Side-chain replacements in an antibody Fv against a bacterial DUF6922 domain

The Fv covered a mixed surface on a bacterial DUF6922 domain-containing protein: an N-terminal loop of hydrophobic and acidic residues, a neighbouring helix bearing aromatic side chains, and a later loop carrying a tyrosine and an arginine. All structures were models, and calculation, not experiment, decided whether a change strengthened binding, weakened it or left it alone.

Target: MQLSNTAFWDVDMAKMDEDQHADFIIARVFQYGLMSDIKAVIKHYDAQTINQALKNYRGLNRQTVNFAKVLGYL

Starting Fv: VH: EVKLEESGAELVRPGASVTLSCAASGYSFTDHAIHWVKQPPVGGLEWIGTLSPSTGNTAYNQNFKGRATLTADKSSSTAYMELRSLTSEDSAVYYCTRPELLRVGSHYTPALAYWGQGTSVTVSS VL: DIQMTQSPSSLSASLGGKVTITCQSSQDVNLHLGWYQHKPGKGPRLLIHYADRLAPDIPSRFSGSGSGRDYSFSISNLEPEDTATYYCLQNDKPPLTFGAGTKLELK

Computed backbone of the complex, before any changes:
């Protein structure tokens, strides 16, 4: 999965584990990612994984929650 | 043990440039970003920017854009910050710091967990 | 840029007591708020991350709370080593921004 660094300004992407850090990756991309990053995440993870990640992440802003609801992940 | 070892104190003239170094050990240098933070003698801490050693990507505080340059040398596991056009307001202690993904319930969030001891820069007219 | 208004700027307290420091952000930082201890000659020390989570190896007498734009940090059972300057930091959006700091002195 290839992502831009737009949502990951404060960490190095090289050591992010797509499984261990799935919740962080999904939340950051939905909140701050480019549309291409969002498409890559949706392609890589199944809907249950995306739902679990966004449901459990306390720090989502309101715009991101609304966006995820429109897409059917929340 | 993660360690960030910063270069020694600098005394510089106004208008000059300085390059500070941050040597990393105890982890794989290309796996984590390096951030730089300014601590003036009075006032609060100010974030300067971040560098990804693996990609060379940077992000800067607008207050330092065009004056600060963040680089890294993978072979020596060392991050560098160059500050140009120094004024007395640049007299400060400068820290390098590394984030950590810390667990919060079932997920992770980043925090600046590891810090160097700081490098004192004095700009005297 | 998100401005962090930290108060008070300084305070004095007695050993064994409790102090509370506040930070207000100019916009929601969505729990992406940390608290740091800073002593001269050393790098800052992470105490609290994600508004209310203790960093590794930090005693539970340090605590954080808050949400949205309003955050608080407390130290209970004050010890002599707690003499330091304390900062909040938001990491919700770049540029990362700190509060102006609170200088704590113990009598």
């Amino acid at each position: 999965m290839q992502l831009s660094n737009t949502a990951f300004w404060d960490v190095d992407m090289a050591k992010m584990d797509e499984d261990q850090h799935a919740d962080f990756i999904i939340a950051r991309v939905f909140q701050y990612g480019l549309m291409s990053d969002i498409k890559a995440v949706i392609k890589h993870y199944d809907a249950q994984t995306i739902n679990q990640a966004l449901k459990n992440y306390r720090g989502l802003n309101r715009q991101t929650v609304n966006f995820a609801k429109v897409l059917g992940y929340l | 043990e993660v360690k960030l070892e910063e270069s020694g104190a600098e005394l510089v003239r106004p208008g000059a440039s300085v390059t500070l170094s941050c040597a990393a050990s105890g982890y794989s240098f290309t796996d984590h970003a390096i951030h730089w933070v300014k601590q003036p003698p009075v006032g609060g801490l100010e974030w300067i920017g971040t560098l990804s050693p693996s990609t060379g990507n940077t992000a800067y505080n607008q207050n330092f854009k065009g004056r600060a340059t963040l680089t890294a040398d993978k072979s020596s596991s060392t991050a560098y910050m160059e500050l140009r056009s120094l004024t007395s307001e640049d007299s400060a202690v400068y820290y390098c710091t590394r984030p950590e993904l810390l667990r919060v319930g079932s997920h992770y969030t980043p925090a600046l967990a590891y810090w160097g001891q700081g490098t004192s820069v004095t700009v005297s007219s | 840029d998100i401005q962090m208004t930290q108060s008070p700027s300084s305070l004095s307290a007695s050993l064994g007591g409790k102090v509370t420091i506040t930070c207000q952000s100019s916009q929601d930082v969505n729990l992406h708020l940390g608290w740091y201890q800073h002593k001269p000659g050393k790098g800052p020390r992470l105490l609290i991350h994600y508004a209310d989570r203790l960093a590794p190896d930090i005693p539970s007498r340090f605590s954080g709370s808050g949400s949205g734009r309003d955050y608080s940090f407390s130290i209970s059972n004050l010890e002599p080593e707690d003499t330091a300057t304390y900062y909040c930091l938001q990491n919700d959006k770049p540029p990362l921004t700190f509060g102006a700091g609170t200088k704590l002195e113990l009598k």

Binder residues carry H: (heavy chain) or L: (light chain), and target residues have no prefix. Numbering runs sequentially along each chain. Each variant was built on and compared with the incumbent, the best design up to that point.

1. The replacements were H:A33W, H:T55S, H:H107Y and H:P110A. H:Ala33 had rested on Val11, H:His107 on Asp23 and Tyr57, and H:Pro110 on Asp10, Val11 and Phe24, while H:Thr55 had no lasting contact. The variant underperformed the starting design in silico, and its placement on the target was uncertain. Tryptophan may have been too bulky beside Val11, or alanine too small to cover Phe24.

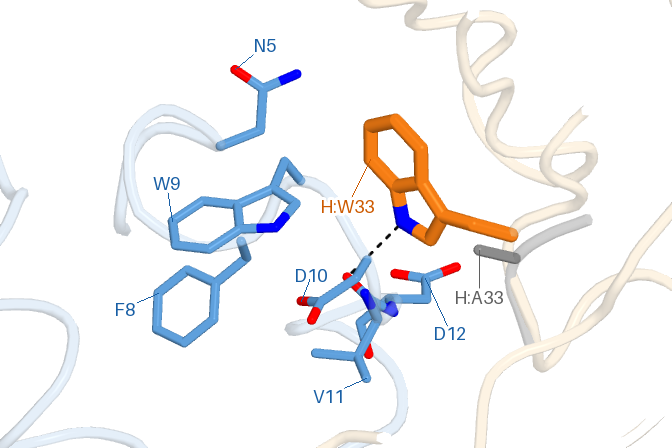
H:A33W beside Trp9, Asp10, Val11 and Asp12, with the old side chain in gray, the new one in orange and target residues in blue. Each close-up shows one of several predicted models, with close polar atoms joined by dashes; the text follows the consensus of the predictions, so the two can differ.

2. H:A33N and H:P110V changed two residues that had both touched Val11, the proline also reaching Asp10 and Phe24. The pair was predicted to be beneficial and became the incumbent. H:Asn33 lay against Asp10 and Val11 and hydrogen-bonded to the Asp12 backbone. H:Val110 kept Val11 and Phe24, and H:Val110's light-chain counterpart in the site, L:Leu96, now met Trp9. A compact amide plausibly suited the loop's exposed backbone, though neither replacement was tested alone.

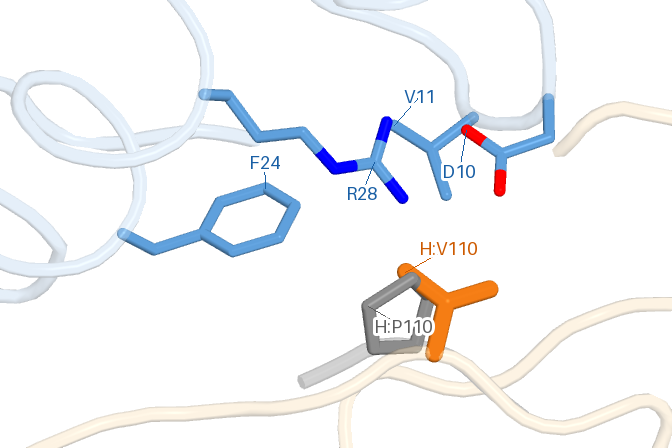
H:P110V with Asp10, Val11, Phe24 and Arg28.

3. This variant combined H:H32N, H:V110L, L:Y50Q and L:D52A. H:His32 had contacted Lys15, and H:Val110 had covered Val11 and Phe24. L:Tyr50 had lain along Arg58 and bonded to the backbone of Arg58 and Gly59, while L:Asp52 had formed a salt bridge with Arg58. It underperformed badly in silico, yielding no reliable complex. Removing both the aromatic ring and the counter-charge from Arg58 was a likely cause.

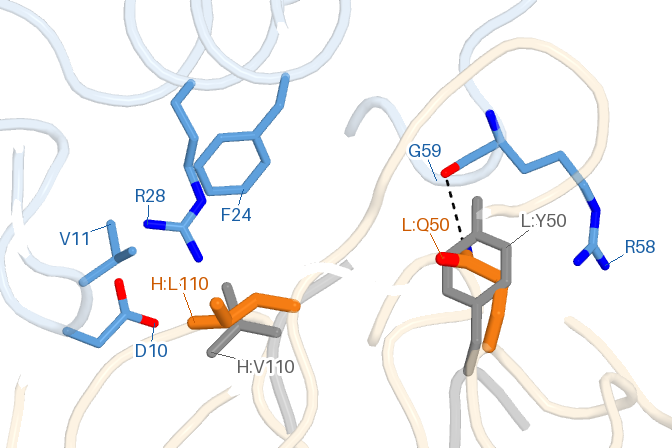
H:V110L and L:Y50Q with Val11, Phe24, Arg58 and Gly59.

4. H:D31A, H:S106T, H:Y108G and L:D52E came next. H:Asp31 had touched Lys15, H:Ser106 had grazed Asp23, H:Tyr108 had hydrogen-bonded to Gln20 while lying on Gln20 and His21, and L:Asp52 had paired with Arg58. The set was predicted to be strongly deleterious, and the Fv could not be placed with confidence. Glycine, which removes the tyrosine side chain and loosens the backbone, was the most obvious suspect.

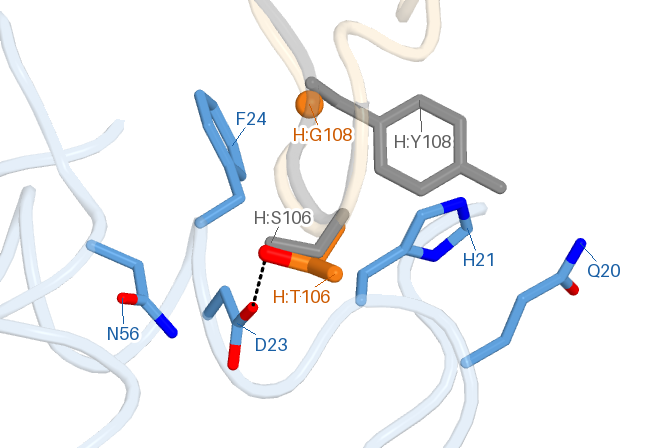
H:Y108G and H:S106T near Gln20, His21, Asp23 and Asn56.

5. H:H32F and H:V110P were joined by L:R53T and L:K93Q. H:His32 had met Lys15, H:Val110 had met Val11 and Phe24, L:Arg53 had sat near the like-charged Arg58, and L:Lys93 had brushed Trp9. The incumbent outperformed this variant in silico. H:Phe32, H:Pro110 and L:Gln93 kept their predecessors' partners, L:Thr53 made no stable contact, and H:Thr109 and L:His32 gained interactions with Tyr57. These contacts did not explain the decline, particularly as a charge repulsion had gone.

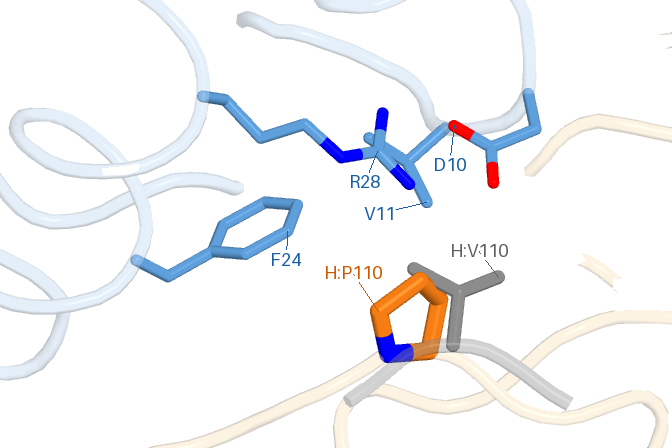
H:V110P with Asp10, Val11, Phe24 and Arg28.

6. Here the replacements were H:D31Y, H:N33Y, L:D92I and L:K93L. H:Asp31 had contacted Lys15, H:Asn33 had engaged Asp10 through Asp12, L:Asp92 had hydrogen-bonded to Tyr32 through side chain and backbone, and L:Lys93 had only skimmed Trp9. The predicted effect was severely deleterious, with no trustworthy binding mode. A ring at H:33 may have crowded the loop, and isoleucine could not supply the aspartate's side-chain bond.

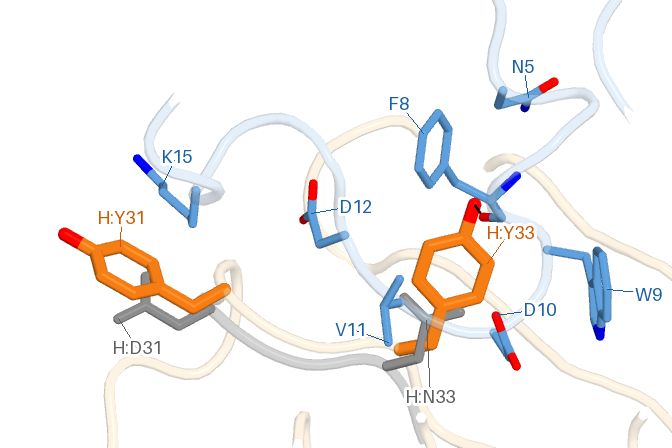
H:N33Y and H:D31Y near Asp10, Val11, Asp12 and Lys15.

7. H:E100Q and H:G105S altered residues without persistent target contacts, while L:K93L and L:L96A altered residues that had touched Trp9, the lysine only faintly. The variant outperformed the incumbent in silico and replaced it. L:Leu93 settled on Tyr32, L:Ala96 scarcely reached Trp9, and the new heavy-chain residues stayed clear of the target. L:Asn91 gained Trp9 and H:Asp31 formed a salt bridge with Lys15, although H:His32 left Lys15 and L:Asp92 lost its backbone bond. Better packing around the two aromatics may have helped, but L:K93L had also appeared in variant 6 and could not be credited alone.

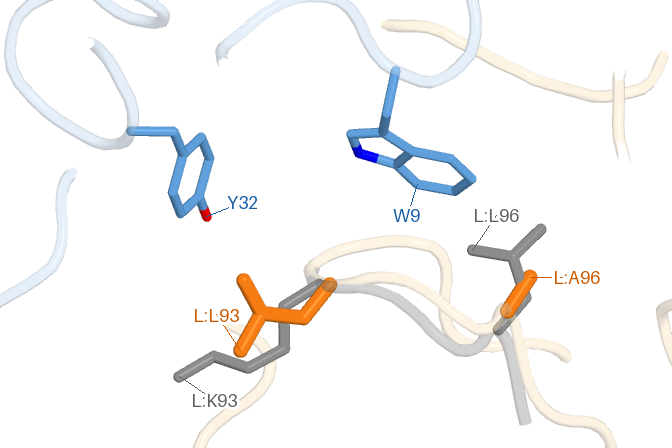
L:K93L and L:L96A with Trp9 and Tyr32.

8. L:L31G and L:D92G removed side chains that had lain against Arg58 and hydrogen-bonded to Tyr32, respectively. The pair was predicted to be deleterious. L:Gly31 lost touch with the target, L:Gly92 bonded to Tyr32 through its backbone, and H:Trp47 and L:Asn91 came off Trp9. New bonds from L:His32 to Gly59 and L:Tyr50 to Arg58 apparently did not repay the lost packing.

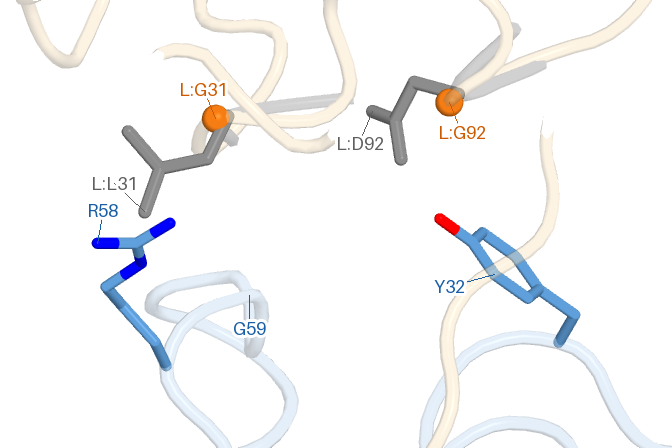
L:D92G and L:L31G with Tyr32, Arg58 and Gly59.

9. H:N57G and H:P99R replaced an asparagine at the fringe of Asn5 and a proline resting on Val11. In silico the variant underperformed by a wide margin, and no dependable pose emerged. A long, charged arginine probably fitted poorly where the compact proline had met a hydrophobic side chain.

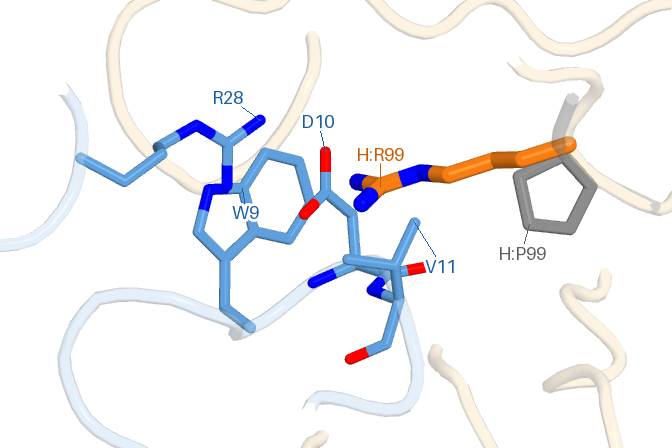
H:P99R laid onto the earlier design's pose, with Trp9, Asp10, Val11 and Arg28.

10. H:D31S, H:H107Y, L:N30Y and L:L31D were made together. H:Asp31 had paired with Lys15, H:His107 had contacted Tyr57, L:Asn30 had lain on Gly59 and Asn61, and L:Leu31 on Arg58. The combination was predicted to be highly deleterious. H:Ser31 still touched Lys15 but without the salt bridge, and H:Val110 lost a contact with Asp10. Yet H:Tyr107 added Asn56 and a backbone bond to Asp23, L:Tyr30 kept the same neighbours, and L:Asp31 paired with Arg58. The lost charge pair may have mattered, but the contacts hardly accounted for so large a drop.

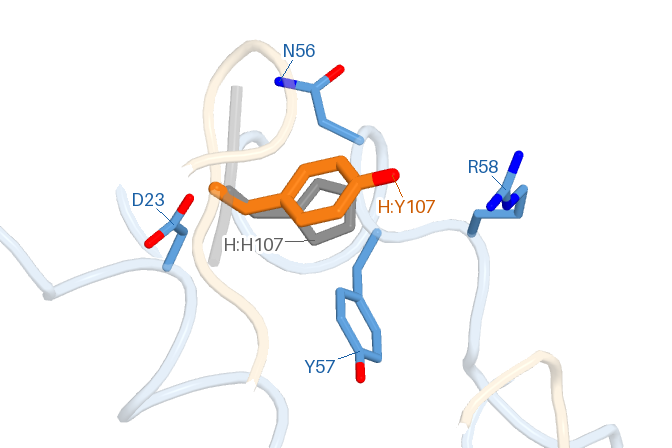
H:H107Y with Asp23, Asn56, Tyr57 and Arg58.

11. L:H32N and L:R53N put asparagine at two sites. L:His32 had hydrogen-bonded to Tyr57 and lain against it and Gly59, while L:Arg53 had stood close to Arg58. This variant far outperformed the incumbent in silico and was carried forward. L:Asn32 made no lasting contact, L:Asn53 just grazed Arg58, and H:Val110 left Asp10. However, H:Ser106 bonded to the Asn56 backbone, and H:His107 reached Asp23 and bonded to the Arg58 backbone. The smaller residue at L:32 may have let CDR-H3 settle closer. Relief of repulsion could have contributed, although it had not sufficed in variant 5.

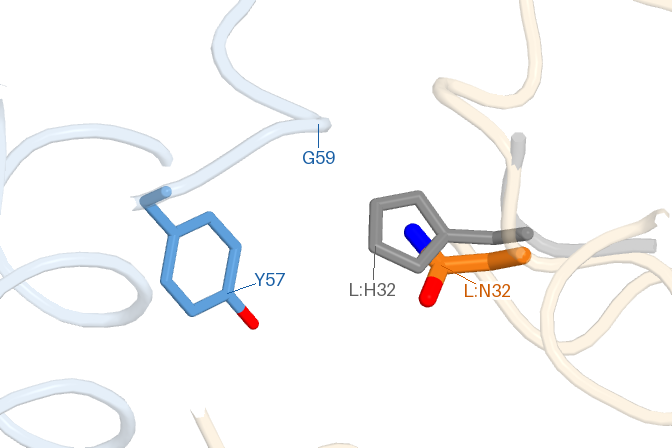
L:H32N with Tyr57 and Gly59.

12. H:N33L and L:D52N targeted two polar interactions: the bonds from H:Asn33 to the Asp10 and Asp12 backbone, and the salt bridge from L:Asp52 to Arg58. A strongly deleterious effect was predicted. H:Leu33 touched Asp10 through Asp12 without hydrogen bonding, and L:Asn52 barely reached Arg58. H:His35 also lost its bond to Asp10, and H:Pro99 came off Val11. Similar size evidently could not substitute for polarity or charge, though the two losses were not separated.

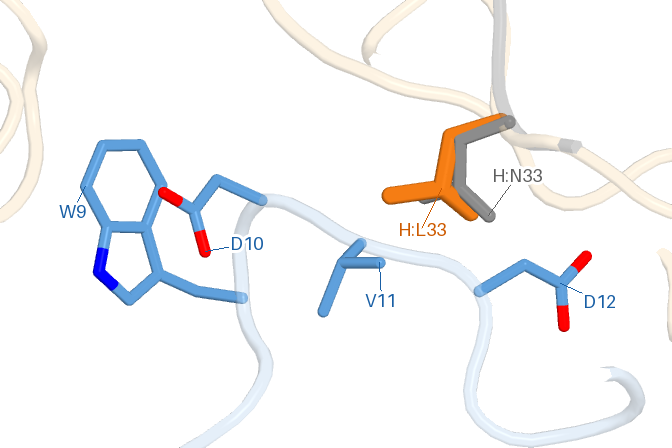
H:N33L with Trp9, Asp10, Val11 and Asp12.

13. With H:A59L and H:T109L, leucines replaced an alanine with no regular contact and a threonine that had brushed Phe24 and Tyr57. The variant underperformed in silico. H:Leu59 reached Trp9 and H:Leu109 rested on Tyr57, but the bonds from H:Ser106 to Asn56 and H:His107 to Arg58 disappeared, and a backbone bond to Asp23 passed from H:Tyr108 to H:His107. The added bulk seemed to shift CDR-H3 at the expense of its hydrogen bonds.

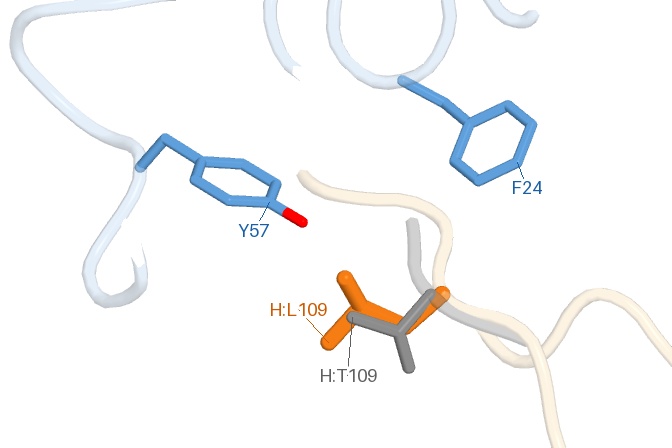
H:T109L with Phe24 and Tyr57.

14. H:N33R and H:T109K introduced positive charges where the asparagine had bonded to the Asp10 and Asp12 backbone and the threonine had skimmed Phe24 and Tyr57. They were predicted to be markedly deleterious. H:Arg33 bonded to Asn5 and the backbone of Phe8, Trp9 and Val11, and H:Lys109 to Tyr57 and the Arg58 backbone. Meanwhile H:Pro99 lost Val11, H:Leu101 lost Met16, and H:Ser106 lost Asn56. Burying the charges and displacing neighbours probably cost more than the new bonds returned.

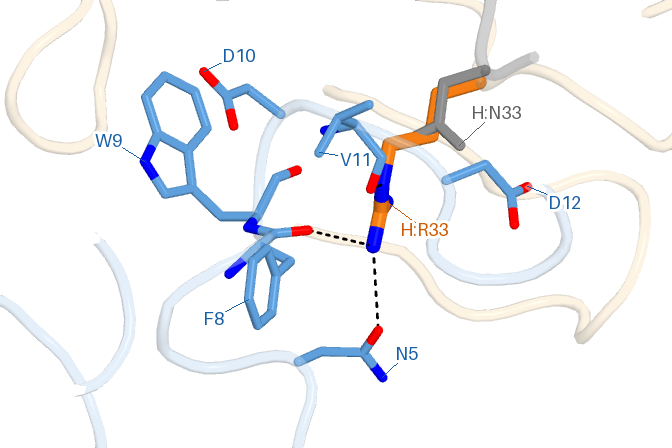
H:N33R with Asn5, Phe8, Trp9, Asp10, Val11 and Asp12.

15. L:N53D and L:L93R changed an asparagine at the edge of Arg58 and a leucine lying on Tyr32. The pair was predicted to be neutral, and the incumbent was retained. L:Asp53 formed no stable contact despite the nearby arginine, and L:Arg93 only brushed Trp9 and Tyr32. Both positions appeared peripheral enough to tolerate these charges, unless opposing effects had cancelled.

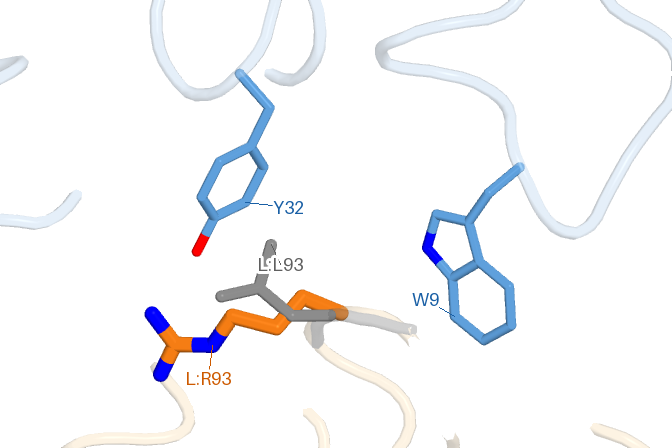
L:L93R with Trp9 and Tyr32.

16. The replacements were H:D31I, H:S54K, H:L101Y and L:A96S. H:Asp31 had paired with Lys15, H:Ser54 had grazed Asp12 and Lys15, H:Leu101 had covered Met16, His21 and Phe24, and L:Ala96 had skimmed Trp9. The variant underperformed heavily in silico. H:Ile31 merely touched Lys15, H:Lys54 met Ala14, and L:Ser96 remained marginal. H:Tyr101 exchanged Met16 for Val11, which H:Pro99 lost. Removing an acid and adding a base near Lys15 was probably unfavorable, and the tyrosine may have crowded the proline.

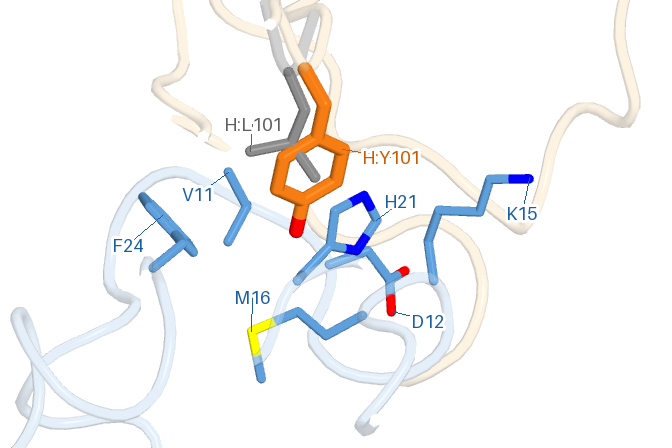
H:L101Y with Val11, Met16, His21 and Phe24.

The best design overall was variant 11, which far outperformed the start in silico and had a confidently modelled interface. It carried H:A33N, H:E100Q, H:G105S, H:P110V, L:H32N, L:R53N, L:K93L and L:L96A.

Final Fv: VH: EVKLEESGAELVRPGASVTLSCAASGYSFTDHNIHWVKQPPVGGLEWIGTLSPSTGNTAYNQNFKGRATLTADKSSSTAYMELRSLTSEDSAVYYCTRPQLLRVSSHYTVALAYWGQGTSVTVSS VL: DIQMTQSPSSLSASLGGKVTITCQSSQDVNLNLGWYQHKPGKGPRLLIHYADNLAPDIPSRFSGSGSGRDYSFSISNLEPEDTATYYCLQNDLPPATFGAGTKLELK

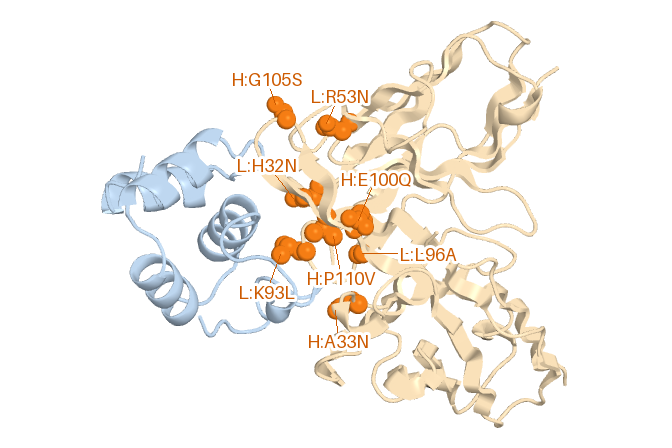
The whole final complex, with the target in pale blue, the binder in pale orange and side chains that differ from the start as orange spheres.

For this target, the predictions favored compact polar residues along the Asp10 to Asp12 loop (H:Asn33, H:His35, H:Ser52) and modest hydrophobic ones over Val11, Met16 and Phe24 (H:Pro99, H:Leu101, H:Val110). They favored acids facing Lys15 and Arg58 (H:Asp31, L:Asp52), with L:Leu31 and L:Tyr50 flanking the arginine. The preferred model also had H:Tyr108 at Gln20 and His21, L:Asp92 bonding to Tyr32, and H:Trp47, L:Asn91 and L:Pro94 around Trp9. Asparagines at L:32 and L:53 accompanied backbone bonding of Asn56 and Arg58 by H:Ser106 and H:His107.

Because replacements always came in groups, these preferences remained inferences. The predictions argued against larger side chains at H:33, H:99 or H:109, against replacing either salt-bridging aspartate, and against cutting contact residues down to glycine. Added contacts tended not to help when they displaced existing packing or backbone hydrogen bonds.